Designing a nanobody against ribosomal protein uS19

A binder at this site has to cover greasy side chains while also satisfying the polar groups scattered among them, on a surface made of helices, loops and a little strand. The target is small ribosomal subunit protein uS19 from Ehrlichia canis, and the binder is a nanobody, numbered sequentially along its chain. All structures and binding effects here are computed by a model, not measured.

Target sequence: MSRSIKKPPFCAPHVLRLVNKAVAQNKLNSIINIHSRSSVILNKFIGLTFGVYNGKTYVPVKVNDNMVGRKFGEFSPTRRYTGHVGDKKVSRK

Starting nanobody: QVQLQESGGGLVQPGGSLRLSCTASESIDSLFQIGWYRQISGKERELVARILTVLDEIDYSDSVKGRFTITRDNTKNTVYLQMNSLKRGDTAVYYCNAYLMRRGRGQDIWGQGTQVTVSS

Computed backbone of the complex, before any changes:
């Protein structure tokens, strides 16, 4: 296997730019809305609050140490589906 | 609490150089911004140069671009402002500033200020 299986943690460049922009505007206390569910939570982000989009809303995620290294999407669940797929119209109304 | 300790101010002739130092009590990488502001007598405090540490972007005010250089030494938790080709208009109190998260809140931390006087 080539070195491609040892990729560094991915954080989308636009997430980094949004954080930098919030810093430049003195707005680190504000929620930073992002769409990148697959970006890894960096140690630098501890204490920040991100609004992580889940397909419908931005779920507020306040980063702590235990989240570092995990992905933002883990903390902004998409709507849960049951075994009945009960959110679709099944048979009778 | 993060503390900032400045040094390097003084009196210098026009065209001269000074180097300011600012040492933080913790790693520069734990800060979101560190840099220098100045207050020219009778004016509001203005940005001189700063490092935005997430992407290591450096902002300079237009008035110092090309003459001042901000650098960092992570092993010493220190940022430097090399000020070359100093002009009388650069006379000011220079303040080190950091911006960081503390207890879930963004906070500015300021140094005590160091006087730079450019006079013939």
């Amino acid at each position: 296997m080539s070195r491609s299986i040892k990729k560094p943690p991915f954080c989308a460049p636009h997430v980094l730019r949004l954080v930098n922009k919030a810093v430049a505007q003195n707005k680190l206390n504000s929620i930073i809305n992002i769409h990148s569910r697959s970006s890894v939570i960096l140690n630098k982000f501890i204490g920040l609050t991100f609004g992580v989009y889940n397909g419908k809303t931005y779920v507020p995620v306040k980063v702590n140490d235990n989240m570092v290294g995990r992905k933002f999407g883990e903390f902004s669940p998409t709507r849960r589906y049951t075994g009945h797929v009960g959110d679709k119209k099944v048979s009778r109304k | 609490q993060v503390q900032l300790q400045e040094s390097g101010g003084g009196l210098v002739q026009p065209g001269g150089s000074l180097r300011l130092s600012c040492t933080a009590s913790e790693s520069i990488d734990s800060l979101f911004q560190i840099g220098w502001y100045r207050q020219i007598s009778g004016k509001e405090r203005e940005l001189v140069a700063r490092i935005l540490t997430v992407l290591d972007e450096i902002d300079y005010s237009d008035s110092v671009k090309g003459r001042f250089t901000i650098t960092r030494d992570n092993t010493k938790n220190t940022v430097y402002l090399q000020m070359n080709s100093l002009k009388r208009g650069d006379t000011a109190v220079y303040y080190c500033n950091a911006y960081l998260m503390r207890r879930g809140r963004g906070q500015d931390i300021w140094g005590q200020g160091t006087q730079v006087t450019v006079s013939s």

Each mutant makes one edit to the best design so far and is compared with it.

The first mutant has proline in place of Gly106 in the binder's CDR3, where the glycine backbone hydrogen-bonds to target Asn29. Binding-wise, this variant is predicted to be greatly improved, and it becomes the best design so far. The ring rests against Asn29, although that hydrogen bond goes, as does one from binder Tyr99 to target Asn26. Proline restricts the backbone, so it may hold the loop in a useful shape while adding contact surface.

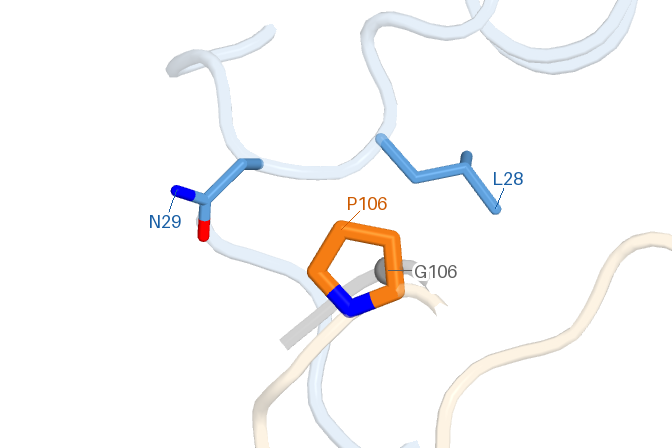
Proline in place of Gly106 near target Leu28 and Asn29, with the old residue gray, the new one orange and the target blue. The close-ups each come from a single predicted structure, whose polar contacts are dashed; the text follows the consensus of the predictions, so the two can differ.

Next is lysine in place of Tyr99, a CDR3 residue that lies against target Val23, Asn26 and Leu28 and hydrogen-bonds to the backbone of the last two. Lysine is predicted to improve binding, and it is carried forward. It keeps the Val23 contact and hydrogen-bonds to Asn26, while binder Leu52 and Val54 gain backbone hydrogen bonds to target Asn20, and Val54 reaches Val19. A slimmer side chain may let CDR2 settle closer to the helix.

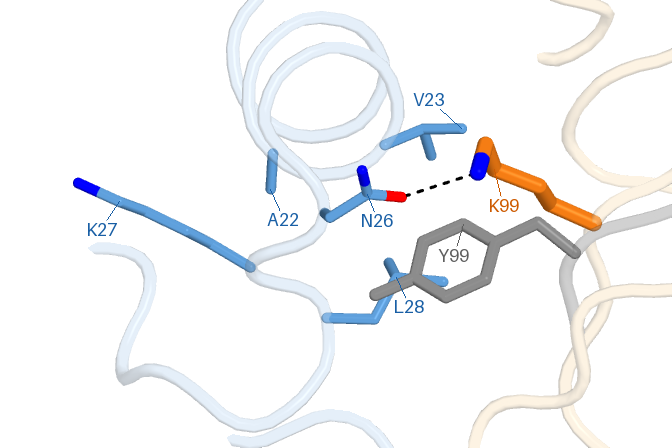
Lysine in place of Tyr99, with target Val23, Asn26 and Leu28.

In CDR1, leucine goes in place of Phe32, whose ring touches target Val19, Val23, Lys44 and Leu48. Predicted binding is flat against the best design so far, so phenylalanine stays. Leucine contacts Val23 and Leu28, and the backbone hydrogen bonds from binder Leu31 and Leu52 disappear. The contacts don't explain why these losses cost so little.

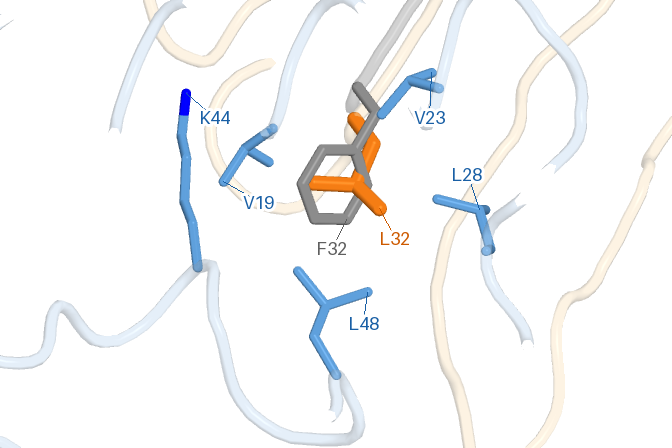
Leucine in place of Phe32, among target Val19, Val23, Leu28, Lys44 and Leu48.

CDR2 gets leucine in place of Val54, which contacts target Leu16, Val19 and Lys44 and makes a backbone hydrogen bond to Asn20. This gives a modelled affinity that is improved, and the edit is kept. Leucine holds on to Leu16, Val19 and the Asn20 bond, though it leaves Lys44; binder Leu52 loses its own Asn20 bond, and Leu55 leaves target Arg17. The longer side chain perhaps fits the helix's hydrophobic face more snugly.

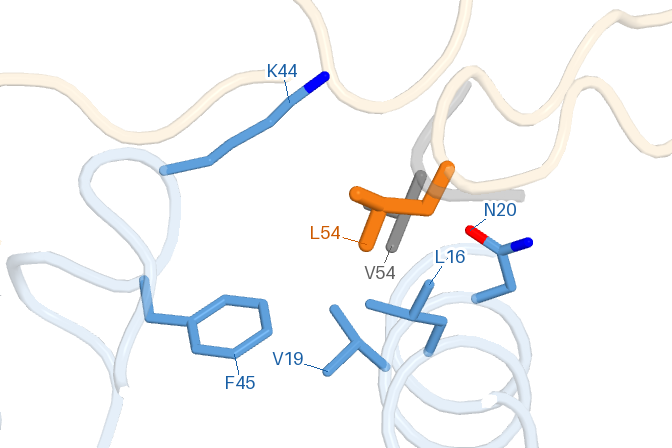
Leucine in place of Val54, with target Leu16, Val19, Asn20 and Lys44.

Another CDR2 mutant has lysine in place of Leu52, which sits against target Asn20 and Val23. Its binding is predicted to be impaired, so leucine stays. Lysine touches only Asn20, and binder Glu57 trades its Asn20 hydrogen bond for a salt bridge to target Arg17. A charged side chain is likely a poor cover for Val23.

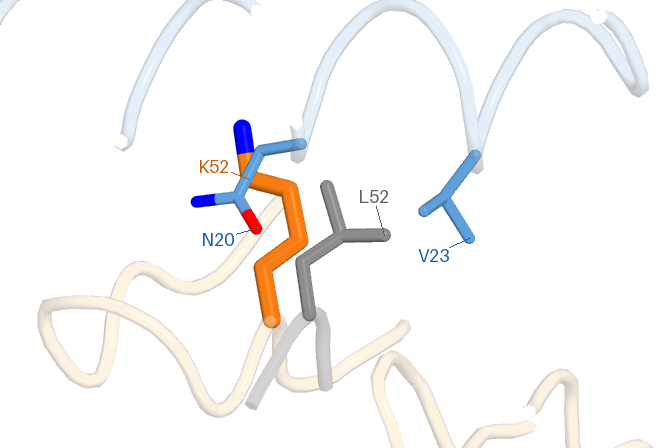
Lysine in place of Leu52, beside target Asn20 and Val23.

Isoleucine in place of Leu52 puts an isomer against the same Asn20 and Val23. It is expected to impair binding and is dropped. It keeps both contacts and adds Ala24, but binder Leu54 loses its Asn20 bond, Phe32 leaves Val19 and Lys99 leaves Val23. Hydrophobicity alone seems insufficient: branching next to the backbone may displace the neighbors.

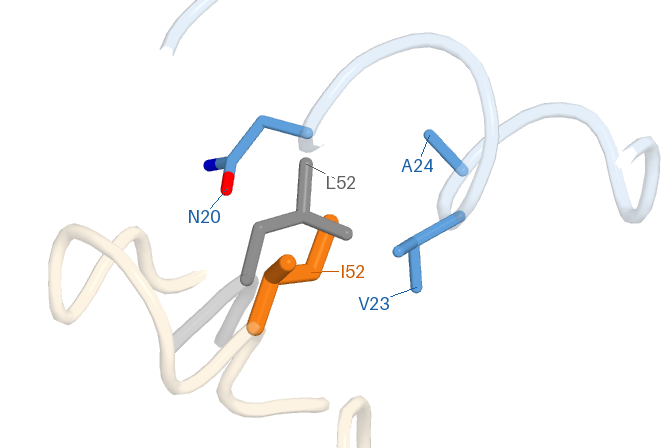
Isoleucine in place of Leu52, beside target Asn20, Val23 and Ala24.

Then comes threonine in place of Leu52, again at the Asn20 and Val23 contact. Predicted binding is sharply down, and the edit is discarded. Threonine reaches only Asn20, and binder Arg50 comes off target Ala24. Being short, polar and branched near the backbone, it probably fills leucine's space badly.

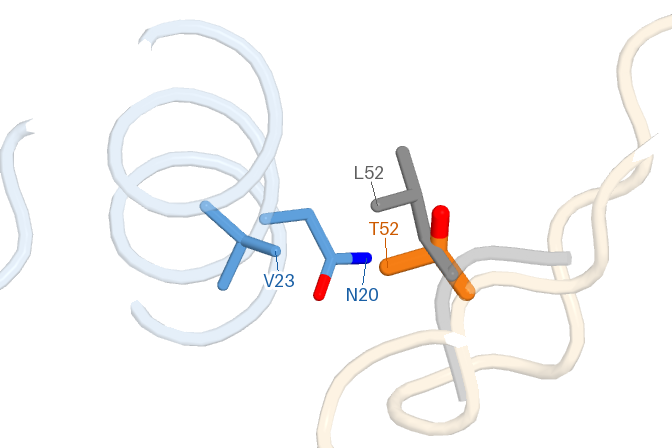
Threonine in place of Leu52, with target Asn20 and Val23.

One position along is isoleucine in place of Thr53, which hydrogen-bonds to target Lys44. The computed affinity is conserved, and threonine stays. Isoleucine only grazes Asn20 and Lys44, while binder Leu55 regains Arg17. The lost hydrogen bond may be worth little, since water can compete for it.

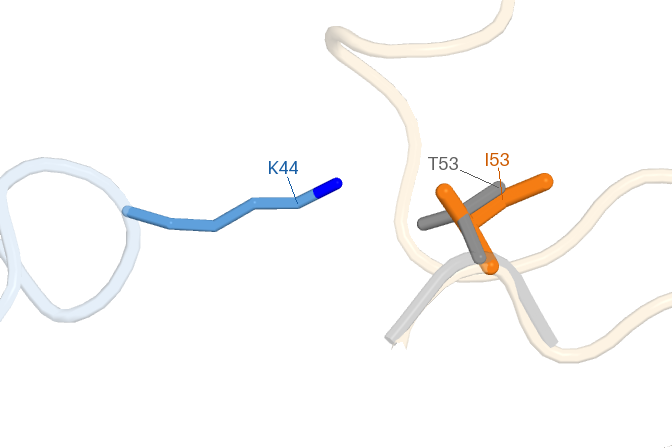
Isoleucine in place of Thr53, near target Lys44.

Back in CDR3, isoleucine goes in place of Leu100, which has no lasting contact with the target. For binding, the variant is predicted to be unchanged, and it is not kept. Isoleucine makes no steady contact either, so this side chain probably lies outside the working interface.

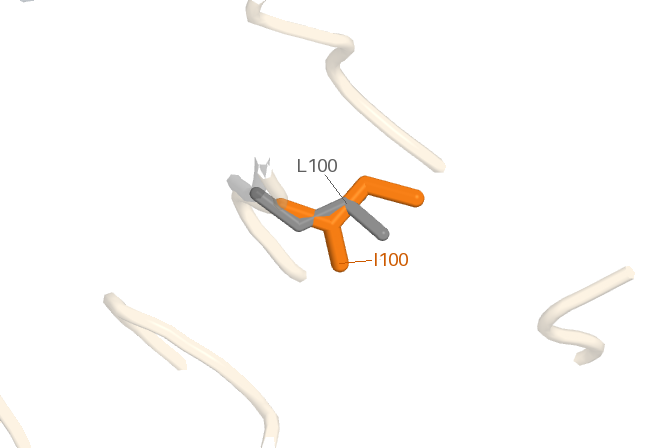
Isoleucine in place of Leu100, with no target residue near enough to draw.

The same loop gets serine in place of Gly104, which just brushes target Gly47. Serine makes no difference to predicted binding, so glycine stays. It skims Gly47 and Lys62, apparently too lightly to matter.

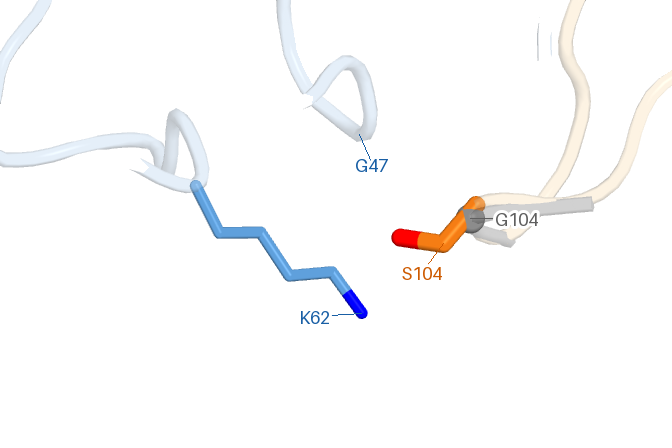
Serine in place of Gly104, near target Gly47 and Lys62.

With arginine in place of Leu52, the edit is again at the side chain covering target Asn20 and Val23. Modelled binding falls far below the best design so far, which stands. Arginine touches only Asn20, binder Leu54 and Glu57 both lose their hydrogen bonds to that residue, and Arg50 leaves Ala24. Its bulk and charge likely disrupt how CDR2 sits on the helix.

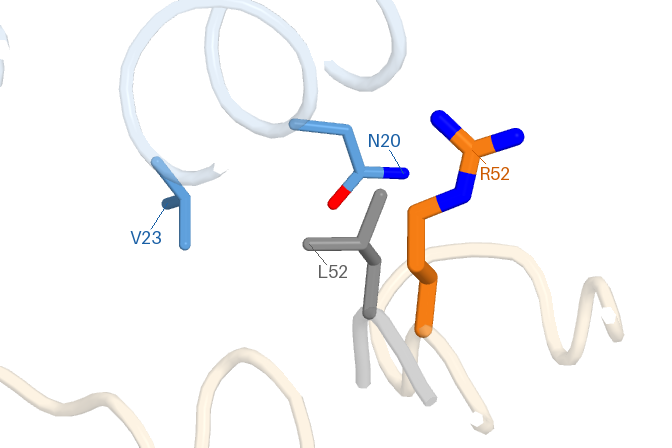
Arginine in place of Leu52, against target Asn20 and Val23.

Leucine in place of Gly104 puts a hydrophobic side chain where glycine scarcely meets target Gly47. The expected affinity is conserved, and the edit is left out. Leucine does settle against Ile46 and Gly47, but added contact here seems to buy nothing, perhaps because it is at the rim.

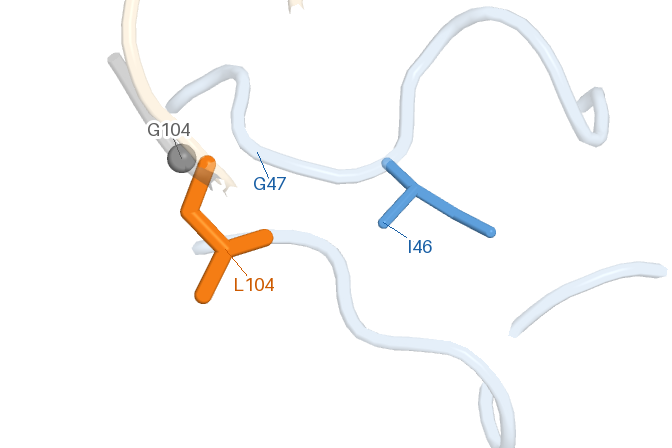
Leucine in place of Gly104, with target Ile46 and Gly47.

CDR1 gets arginine in place of Phe32, the ring lying among target Val19, Val23, Lys44 and Leu48. Binding is predicted to be severely impaired, so phenylalanine stays. Arginine touches Val23 and Leu48 and hydrogen-bonds to the backbone of Lys44 and Ile46, but binder Leu54 loses its Asn20 bond, Leu52 leaves Val23 and Met101 leaves Leu28. The new bonds probably cannot repay putting a charge into a greasy patch and unsettling the neighbors.

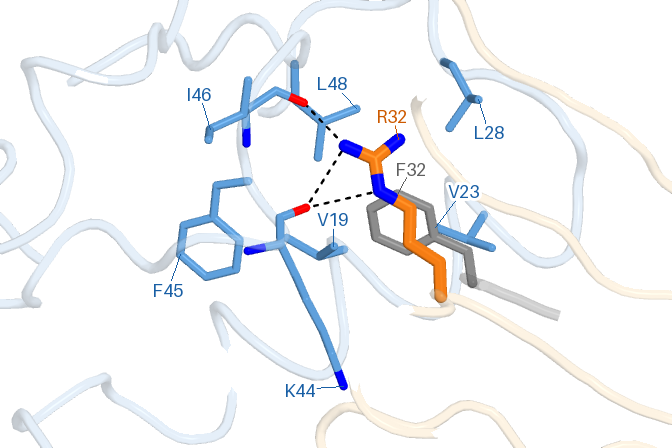
Arginine in place of Phe32, among target Val19, Val23, Lys44, Ile46 and Leu48.

Nearby is alanine in place of Asp29, whose backbone hydrogen-bonds to target Lys44. It is expected to have no effect on binding and is not carried forward. Alanine makes the same bond, which suggests the acidic side chain contributes little.

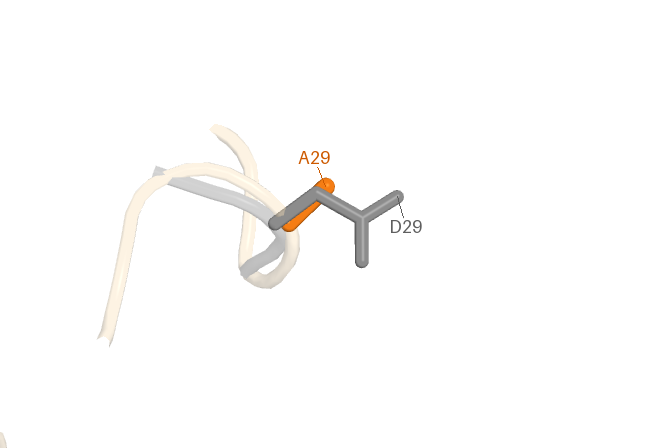
Alanine in place of Asp29, with no target residue close enough to show.

Tyrosine in place of Leu52 brings a ring to the contact with target Asn20 and Val23. Predicted binding is down, and leucine is retained. Tyrosine touches Asn20 and Ala24 but misses Val23. Given the other substitutions here, the spot seems to need leucine's shape as well as its nonpolar character.

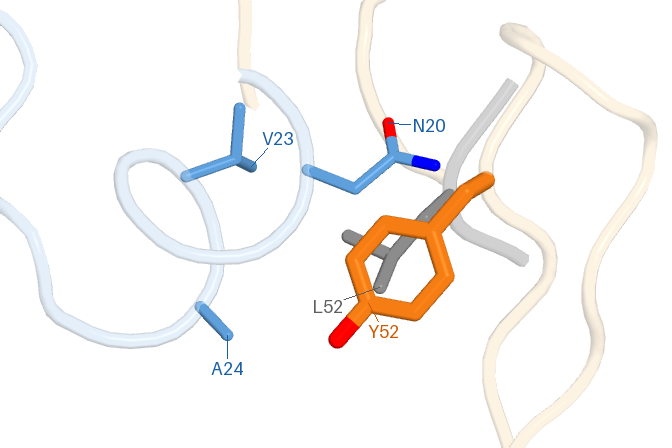
Tyrosine in place of Leu52, with target Asn20, Val23 and Ala24.

Isoleucine goes in place of Phe32, which contacts target Val19, Val23, Lys44 and Leu48. The modelled affinity is badly compromised, and the edit is dropped. Isoleucine touches Val23, Leu28 and Lys44, while binder Leu54 loses its Asn20 bond and Lys99 leaves Val23. Leucine was tolerated here, albeit before position 54 changed, so branching near the backbone is a likelier culprit than the missing ring.

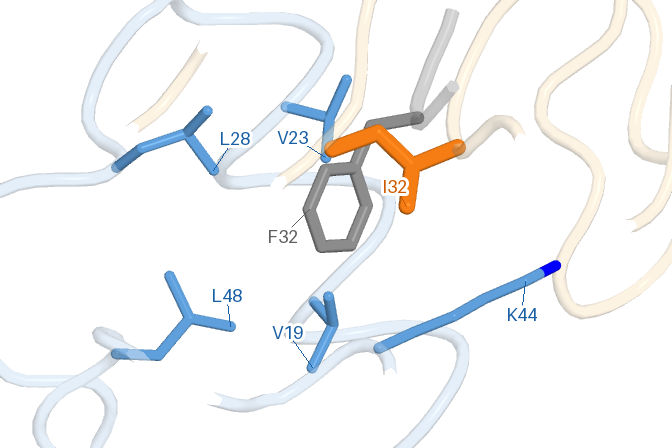
Isoleucine in place of Phe32, among target Val19, Val23, Leu28, Lys44 and Leu48.

In CDR2, threonine goes in place of Leu55, which rests on target Leu16. Binding-wise, the variant is predicted to be impaired, so leucine stays. Threonine still touches Leu16 and adds a hydrogen bond to Asn20, but binder Leu54 loses its own bond there while gaining contact with Phe45. It may be a poor exchange of hydrogen bonds, with less cover for Leu16.

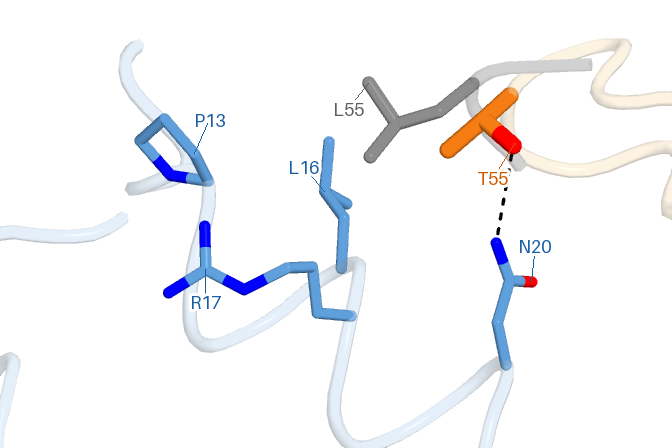
Threonine in place of Leu55, near target Leu16, Arg17 and Asn20.

CDR3 gets threonine in place of Leu100, a residue with no steady target contact. This leaves computed binding about as it was, and it is not kept. Threonine only grazes target Leu28, consistent with a position that does little at the interface.

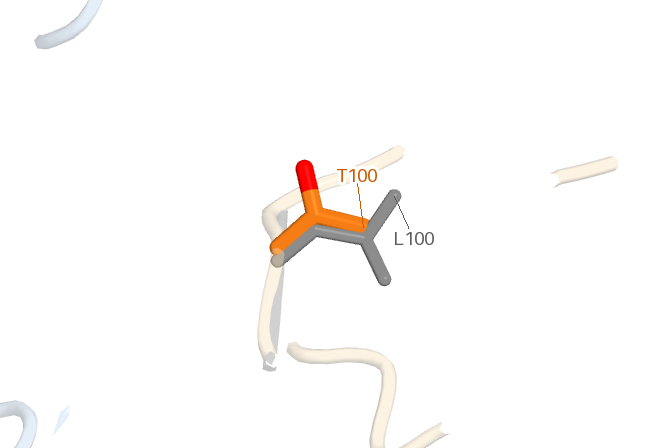
Threonine in place of Leu100, with no target residue within drawing range.

The best design overall has proline in place of Gly106, lysine in place of Tyr99 and leucine in place of Val54. It is predicted to bind far better than the start, with a confidently modelled interface.

Final nanobody: QVQLQESGGGLVQPGGSLRLSCTASESIDSLFQIGWYRQISGKERELVARILTLLDEIDYSDSVKGRFTITRDNTKNTVYLQMNSLKRGDTAVYYCNAKLMRRGRPQDIWGQGTQVTVSS

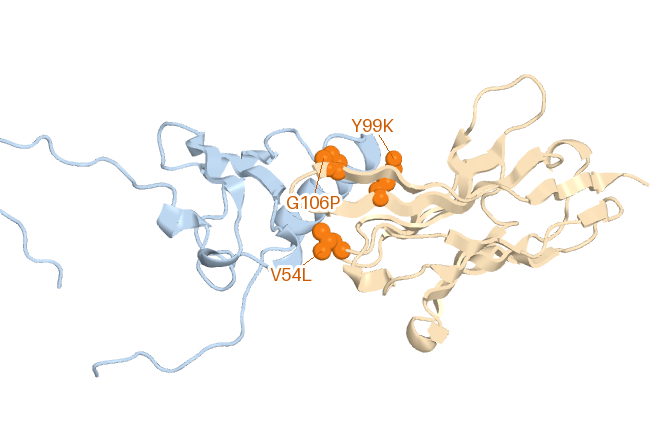
The final complex, with the target pale blue, the binder pale orange and the changed side chains as orange spheres.

For this target, the predictions favor well-fitted hydrophobic side chains along the helix: binder Leu54 and Leu55 on target Leu16, Leu52 on Asn20 and Val23, and Phe32 reaching from Val19 and Val23 across to Lys44 and Leu48. In CDR3 they favor a slim, polar-tipped lysine at 99 for target Val23 and Asn26, and a rigid proline at 106 against Leu28 and Asn29. The backbone hydrogen bond from binder Leu54 to target Asn20 looks worth protecting, since several mutants with weaker predicted binding lose it. Binder positions 29, 53, 100 and 104 appear tolerant of the edits tried. The predictions argue against positive charge or branching near the backbone at 32 and 52, tyrosine at 52, and trading Leu55 for a small polar residue.